Nanobody design against a 5-formyltetrahydrofolate cyclo-ligase

The target is a 5-formyltetrahydrofolate cyclo-ligase from the TACK group of archaea, or possibly one domain of it. The site is mostly helical, with acidic side chains beside a patch of tyrosine and leucines. All structures and outcomes here are computed, and none is measured.

Target sequence: MSVNIQKAALRKHLLEKRDATSAELREISSEKIHQNLKKISAYTNSQNIACYFPIGSEINTYDIMLDILRQNKNLLLPRITNDNLQFYIVSNLEKLEKGNFEIMEPKDSCKKAEKIDCVLIPTVGVSKSGVRLGYGKGYYDRFLSLIDAVKISLTYSKQIVKSIPNDSHDVKIDWIVTEDENVKIS

Starting nanobody: QVQLVESGGGLVQAGGSLRLSCAASGFSLIFTSTHWYRQAPGKEREWVAAIYGNFDQTHYADSVKGRFTISRDNAKNTVYLQMNSLKPEDTAVYYCNVKYFLPSGSVENYWGQGTQVTVSS

Computed backbone of the complex, before any changes:
Amino acid sequence: MSVNIQKAALRKHLLEKRDATSAELREISSEKIHQNLKKISAYTNSQNIACYFPIGSEINTYDIMLDILRQNKNLLLPRITNDNLQFYIVSNLEKLEKGNFEIMEPKDSCKKAEKIDCVLIPTVGVSKSGVRLGYGKGYYDRFLSLIDAVKISLTYSKQIVKSIPNDSHDVKIDWIVTEDENVKIS
Amino acid sequence: QVQLVESGGGLVQAGGSLRLSCAASGFSLIFTSTHWYRQAPGKEREWVAAIYGNFDQTHYADSVKGRFTISRDNAKNTVYLQMNSLKPEDTAVYYCNVKYFLPSGSVENYWGQGTQVTVSS
């Protein structure tokens, strides 16, 4: 069975598990994740922070985004252009619009990001060896391979697995942040 | 000094409606997330709804989704909880909670005194 077929099966399982999270548990977990994230000096010392607009059962990043904006740091949010992720500076959340994949994206008037210190990454599954499983479109995998920034996976503790099928070209993340713990990947 | 004052509770028959208010003074609600919690007699406090940031993004507990609507009026610096199709199980003291984000990176948490909602069958 190929690595891609194994990943697809695991992704389906982990998405179903994540989607079963109640609205209440998602809210509580996201609050704890924000508190845990702020314990990471690589994050708190960052000025240019790439985040994401949450969808579905993803960790709710609204408090994270508000906190970044309140501190007068650069909040960066993704837009898909020519099948690549590009990040833009967003000065307030009113600068978002529904994009090509029904995902909220920065408006055309937003300035493109030139520097990224830290990336907060939506995650379907992750191993403590630093392998991340996303939605299977490869946008984050390609983007992360091109940047030199601290890579932080945000996810529920139940989305940590012992191993994820991978090949030598997969990008490793630097941190996992869950409601229960911060894991530094060595 | 920061204050949160809840109002709008009361007695209502099942199927009825109430609107709760949480009026903030001493700070702006723009850089906040505001939550409603409720606690019924003999039960743990449970989360009900939230409104986030200046886009007024909203989230709801599964038990109230479709019946309750949270909103914010920036001119009045007030968050509302519109409660429709009320059921006896909605009977509780309702609390407003505000997380206020500071430029320093600190987060302050404020709670109101609570307002009683009683839904008779």

Numbering is sequential along each chain, with no antibody scheme applied. Every mutation is in the binder, and each round is built on and compared with the running best, initially the starting nanobody.

Round 1 makes F31Y, N54L and K99R, and ranks far lower. Binder position 31, in CDR1, keeps target Arg70 but loses Leu69, while position 54, in CDR2, stops grazing target Leu66 and Leu93. In CDR3, Arg99 keeps the lysine's salt bridges to target Glu31 and Asp63. These small changes do not explain so large a drop.

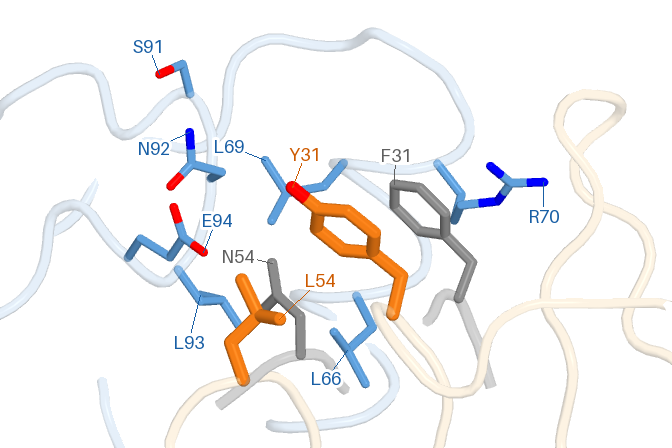
F31Y and N54L near target Leu69, Arg70 and Leu93, with old side chains gray, new ones orange and target residues blue. In every panel, a dashed line is a polar contact in that particular model; the text counts only contacts that most of the models share.

Round 2 combines F55Y, F101K and P103S, which are predicted to weaken binding greatly. The variant cannot be placed reliably. In the running best, Phe55 of CDR2 rests on target Leu93 and Leu96, and Phe101 of CDR3 lies across target Asp63, Leu66, Asp67 and Arg70, which Pro103 also touches. Adding polarity at these packed positions may be the cost.

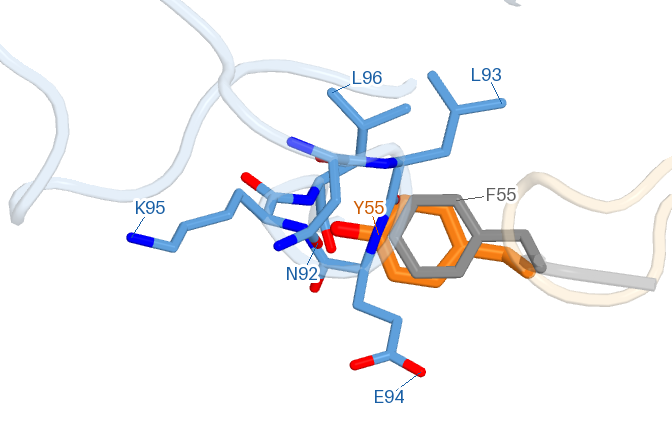
F55Y overlaid on the earlier pose, near target Leu93 and Leu96.

In round 3, Y52F and F101E are predicted to destabilize the complex severely, leaving no dependable pose. Tyr52 in CDR2 hydrogen-bonds to target Glu27 and Asn60, and phenylalanine lacks its hydroxyl. Glu101 would bring negative charge toward target Asp63 and Asp67. Either could be responsible.

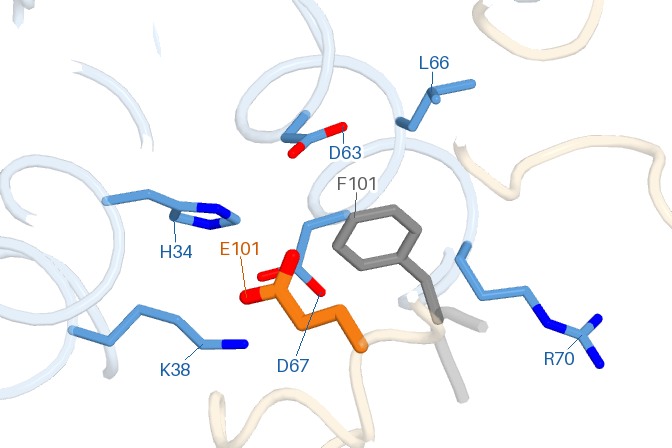
F101E overlaid on the earlier pose, near target Asp63, Leu66, Asp67 and Arg70.

Round 4 pairs F31Y with P103R and ranks higher, becoming the running best. Here Tyr31 holds both target Leu69 and Arg70. Arg103 gains a hydrogen bond to target Asn72, though it lies against the like-charged Arg70. Framework Ala61 and Asp62 lose contact with target Glu24, removing a close pair of negative charges. The new bond and the eased repulsion may both help.

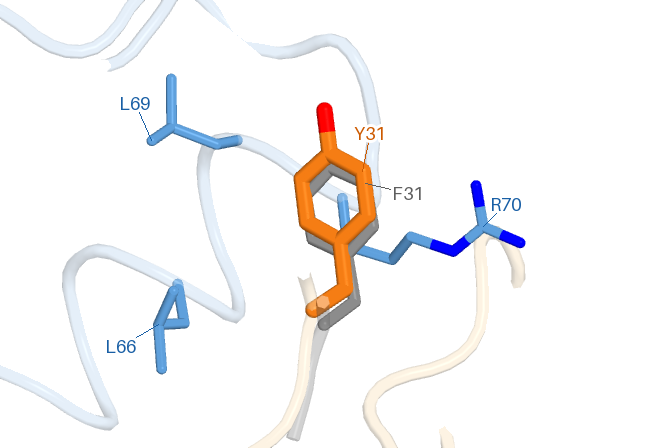
F31Y beside target Leu66, Leu69 and Arg70.

Round 5 tries Q57A with K99R and ranks about level, so neither is kept. Ala57 in CDR2 still touches target Tyr62, and Arg99 reproduces the salt bridges to target Glu31 and Asp63. The preserved contacts fit the unchanged ranking.

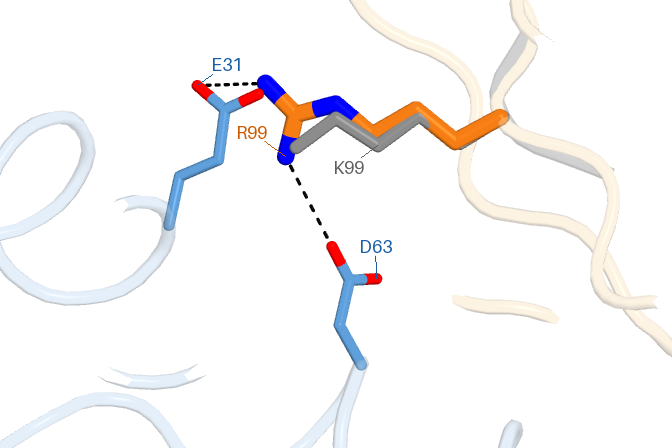
K99R beside target Glu31 and Asp63.

F55W and F101I, in round 6, are predicted to impair binding heavily, and the binder's placement becomes uncertain. In the running best, Phe55 nestles among target Phe53, Tyr62, Met65, Leu66, Leu93 and Leu96. Tryptophan may be too large for this hydrophobic pocket, and isoleucine may not cover the surface that the flat Phe101 ring does.

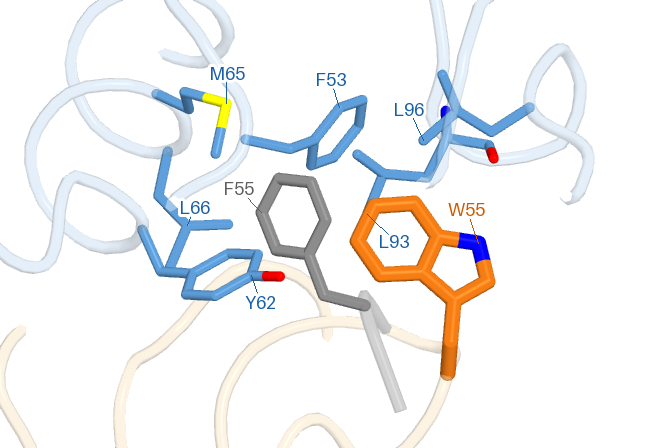
F55W overlaid on the earlier pose, among target Phe53, Tyr62, Met65 and Leu93.

Round 7 introduces S33F and G53V, ranking much lower with no trustworthy pose. Ser33 in CDR1 hydrogen-bonds to target Asp63, which a phenylalanine side chain cannot do. Binder Gly53 just grazes target Leu66, and valine could crowd that spot or strain CDR2.

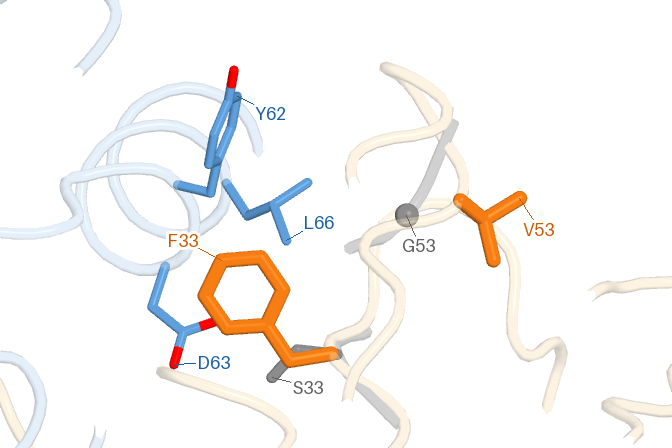
S33F and G53V overlaid on the earlier pose, near target Tyr62, Asp63 and Leu66.

With S33I and L102R, round 8 is predicted to weaken binding sharply. No convincing complex emerges. Isoleucine removes the hydroxyl facing target Asp63. Leu102 in CDR3 only brushes target Arg70 and Gln71, though arginine there might add repulsion.

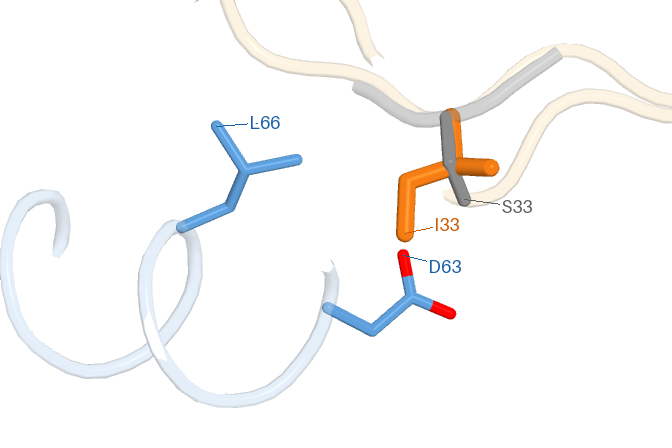
S33I overlaid on the earlier pose, near target Asp63 and Leu66.

Round 9 makes F101L and R103F, and a large destabilization of the complex is predicted, with the pose unresolved. Leucine keeps position 101 hydrophobic but offers less surface to target Leu66 and Arg70. Phenylalanine at 103 cannot replace the arginine's hydrogen bond to target Asn72.

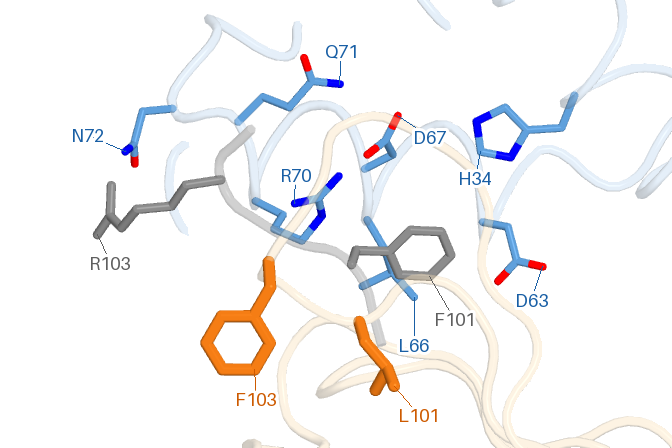
F101L and R103F with target Leu66, Arg70 and Asn72.

Y52E and F101W rank far lower in round 10, with no settled placement. Glu52 would trade a ring lying on target Tyr62 for a negative charge near target Glu27 and Asp63. Trp101 stays aromatic but may be too bulky, which this pairing cannot establish.

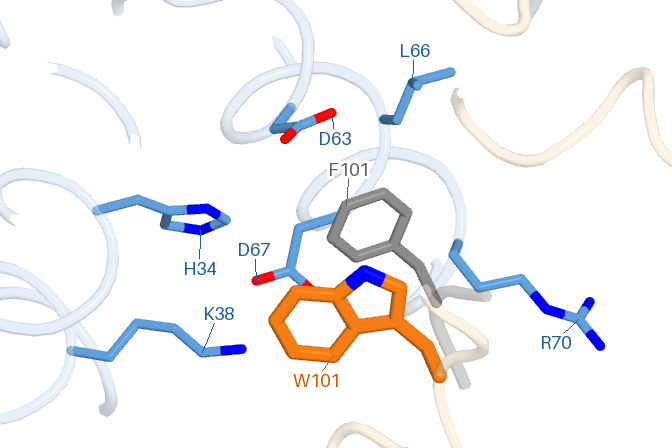
F101W overlaid on the earlier pose, near target His34, Asp63, Leu66 and Arg70.

Round 11 changes CDR2 with N54F, F55Y and H59S, which are predicted to impair binding greatly. The pose is unreliable. His59 hydrogen-bonds to target Glu27 and Asn60 and rests on Tyr62, probably beyond a serine's reach. Tyr55 would push a hydroxyl into the hydrophobic pocket, and Phe54 adds bulk where asparagine touches target Leu93.

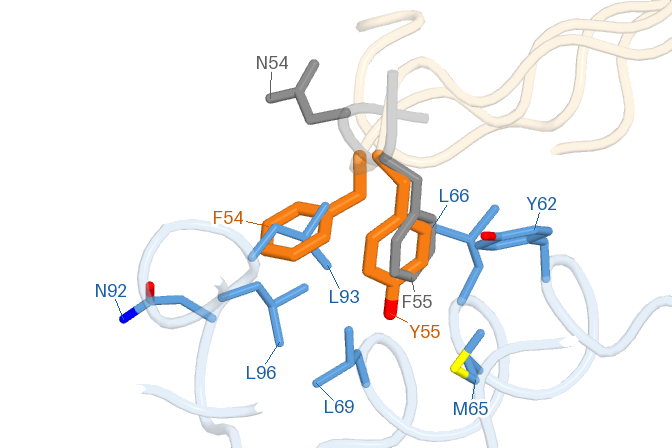
F55Y and N54F overlaid on the earlier pose, near target Tyr62, Met65 and Leu93.

In round 12, Y31M and G105L rank much lower and yield no credible pose. Methionine removes the ring lying on target Leu69 and Arg70. Gly105 in CDR3 hydrogen-bonds to target Lys38 through its backbone, in a conformation that leucine might disfavor.

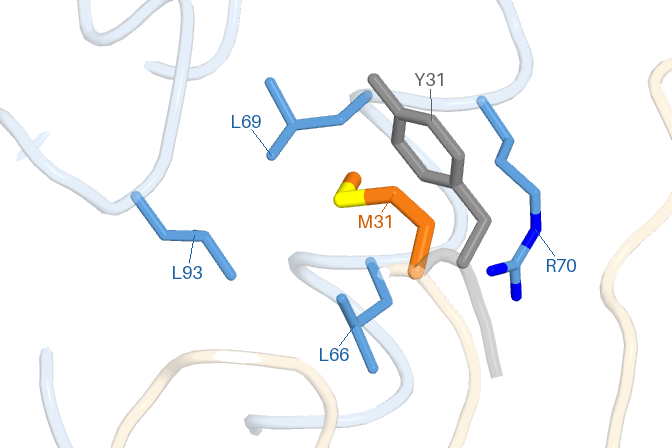
Y31M with target Leu66, Leu69 and Arg70.

Round 13 joins K99R with Y100D and is predicted to strengthen binding, so both enter the running best. Arg99 now bridges to target Glu27 as well as Glu31 and Asp63. Tyr100 only skimmed target Arg70, and Asp100 makes no lasting contact. Binder Gln57 gains target Phe53, while Phe55 loses target Leu96. The wider charge network may explain the gain, but K99R brought none in rounds 1 and 5, so its partner or context probably matters.

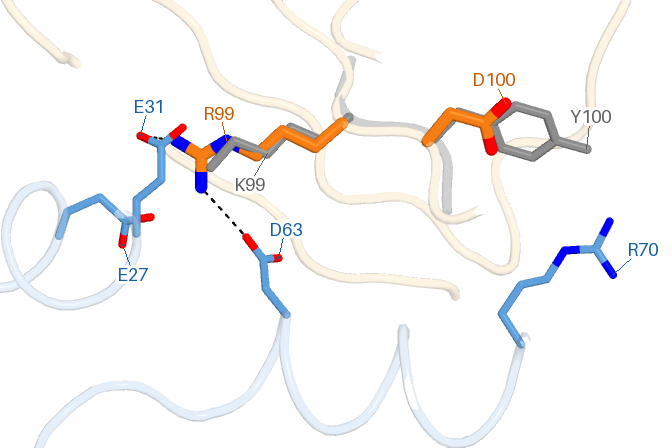
K99R and Y100D with target Glu27, Glu31, Asp63 and Arg70.

S33R, Y52R and L102I, in round 14, are predicted to destabilize the complex markedly, and the binder finds no clear position. The arginines suit the acidic surface in charge, but replace residues that hydrogen-bond to target Asp63, Glu27 and Asn60, and may not fit. Position 102 had little contact to lose.

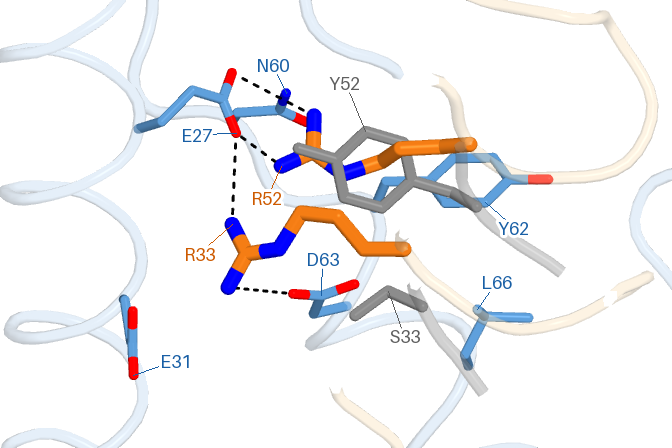
Y52R and S33R with target Glu27, Asn60, Tyr62 and Asp63.

Round 15 makes T32V, H35K and Y52Q, and ranks lower. In CDR1, Val32 grazes target Leu66 as threonine did, and Lys35 forms salt bridges to target Glu27, Glu31 and Asp63, where histidine only leaned on Glu27. Gln52 keeps target Tyr62 but loses Asp63 and the hydrogen bonds to Glu27 and Asn60. Binder Tyr31 also slips off target Leu69. The added salt bridges apparently fail to offset these losses.

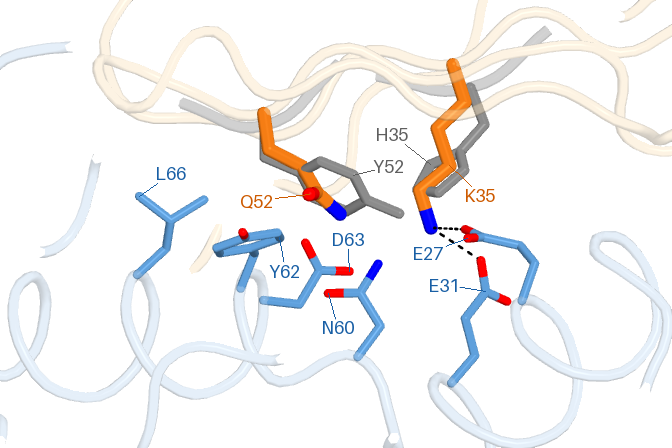
Y52Q and H35K with target Glu27, Glu31, Asn60 and Asp63.

For round 16, Y31F and R99N are predicted to weaken binding drastically, leaving the pose in doubt. Asparagine is short and neutral, so it cannot form the salt bridges to target Glu27, Glu31 and Asp63. That is the likelier cause, since Phe31 sits against target Leu69 and Arg70 in the starting design.

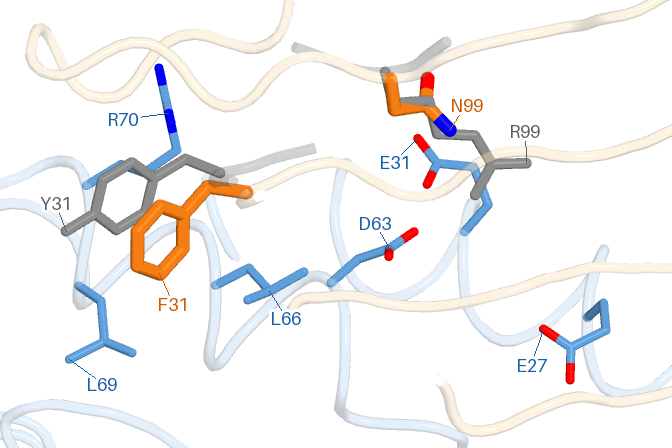
Y31F and R99N with target Glu27, Glu31, Asp63, Leu69 and Arg70.

Round 17 combines I30D, N54L and Q57A, which are predicted to improve binding and are all kept. Asp30 in CDR1 brushes target Leu66, as isoleucine did. Leu54 settles against target Leu93, where asparagine only grazed Glu94. Ala57 still touches target Tyr62 but gives up its hydrogen bond and the contact with target Phe53. The leucine pairing may help, although N54L did not produce it in round 1.

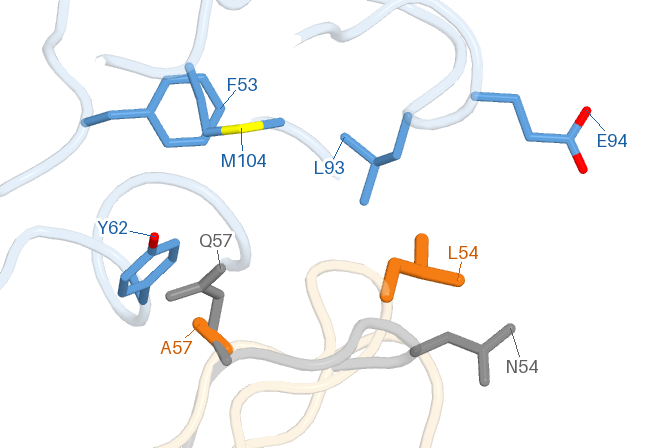
Q57A and N54L with target Phe53, Tyr62, Leu93 and Glu94.

The round 17 design is the best overall. It carries I30D, F31Y, N54L, Q57A, K99R, Y100D and P103R, ranks far higher than the start, and has a confidently predicted interface.

Final nanobody: QVQLVESGGGLVQAGGSLRLSCAASGFSLDYTSTHWYRQAPGKEREWVAAIYGLFDATHYADSVKGRFTISRDNAKNTVYLQMNSLKPEDTAVYYCNVRDFLRSGSVENYWGQGTQVTVSS

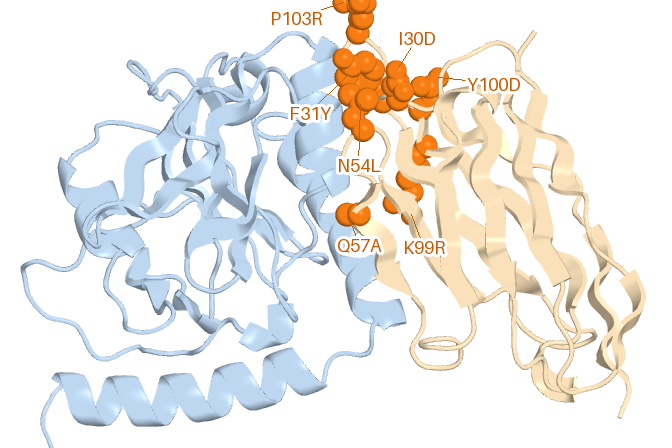
The final complex, with the target pale blue, the binder pale orange and side chains that differ from the start as orange spheres.

Against this target, the predictions favor phenylalanine at binder positions 55 and 101, the first in the pocket around target Tyr62, Met65, Leu66 and Leu93, the second across target Leu66 and Arg70. On the acidic side, they favor a long positive side chain at 99 for target Glu27, Glu31 and Asp63, a small hydroxyl at 33 for target Asp63, and Tyr52 and His59 for hydrogen bonds to target Asn60 and contact with Tyr62. An aromatic ring at 31, framework Trp47 against target Ala23, Glu24 and Glu27, and the Gly105 backbone bond to target Lys38 complete the interface. Positions 30, 54, 57, 100 and 103 accept change in some combinations.

The predictions disfavor bulk at 33, loss of the positive charge at 99, and every replacement tried for Tyr52, Phe55 or Phe101, even close relatives. Because mutations always came in groups, these preferences are inferences rather than isolated effects.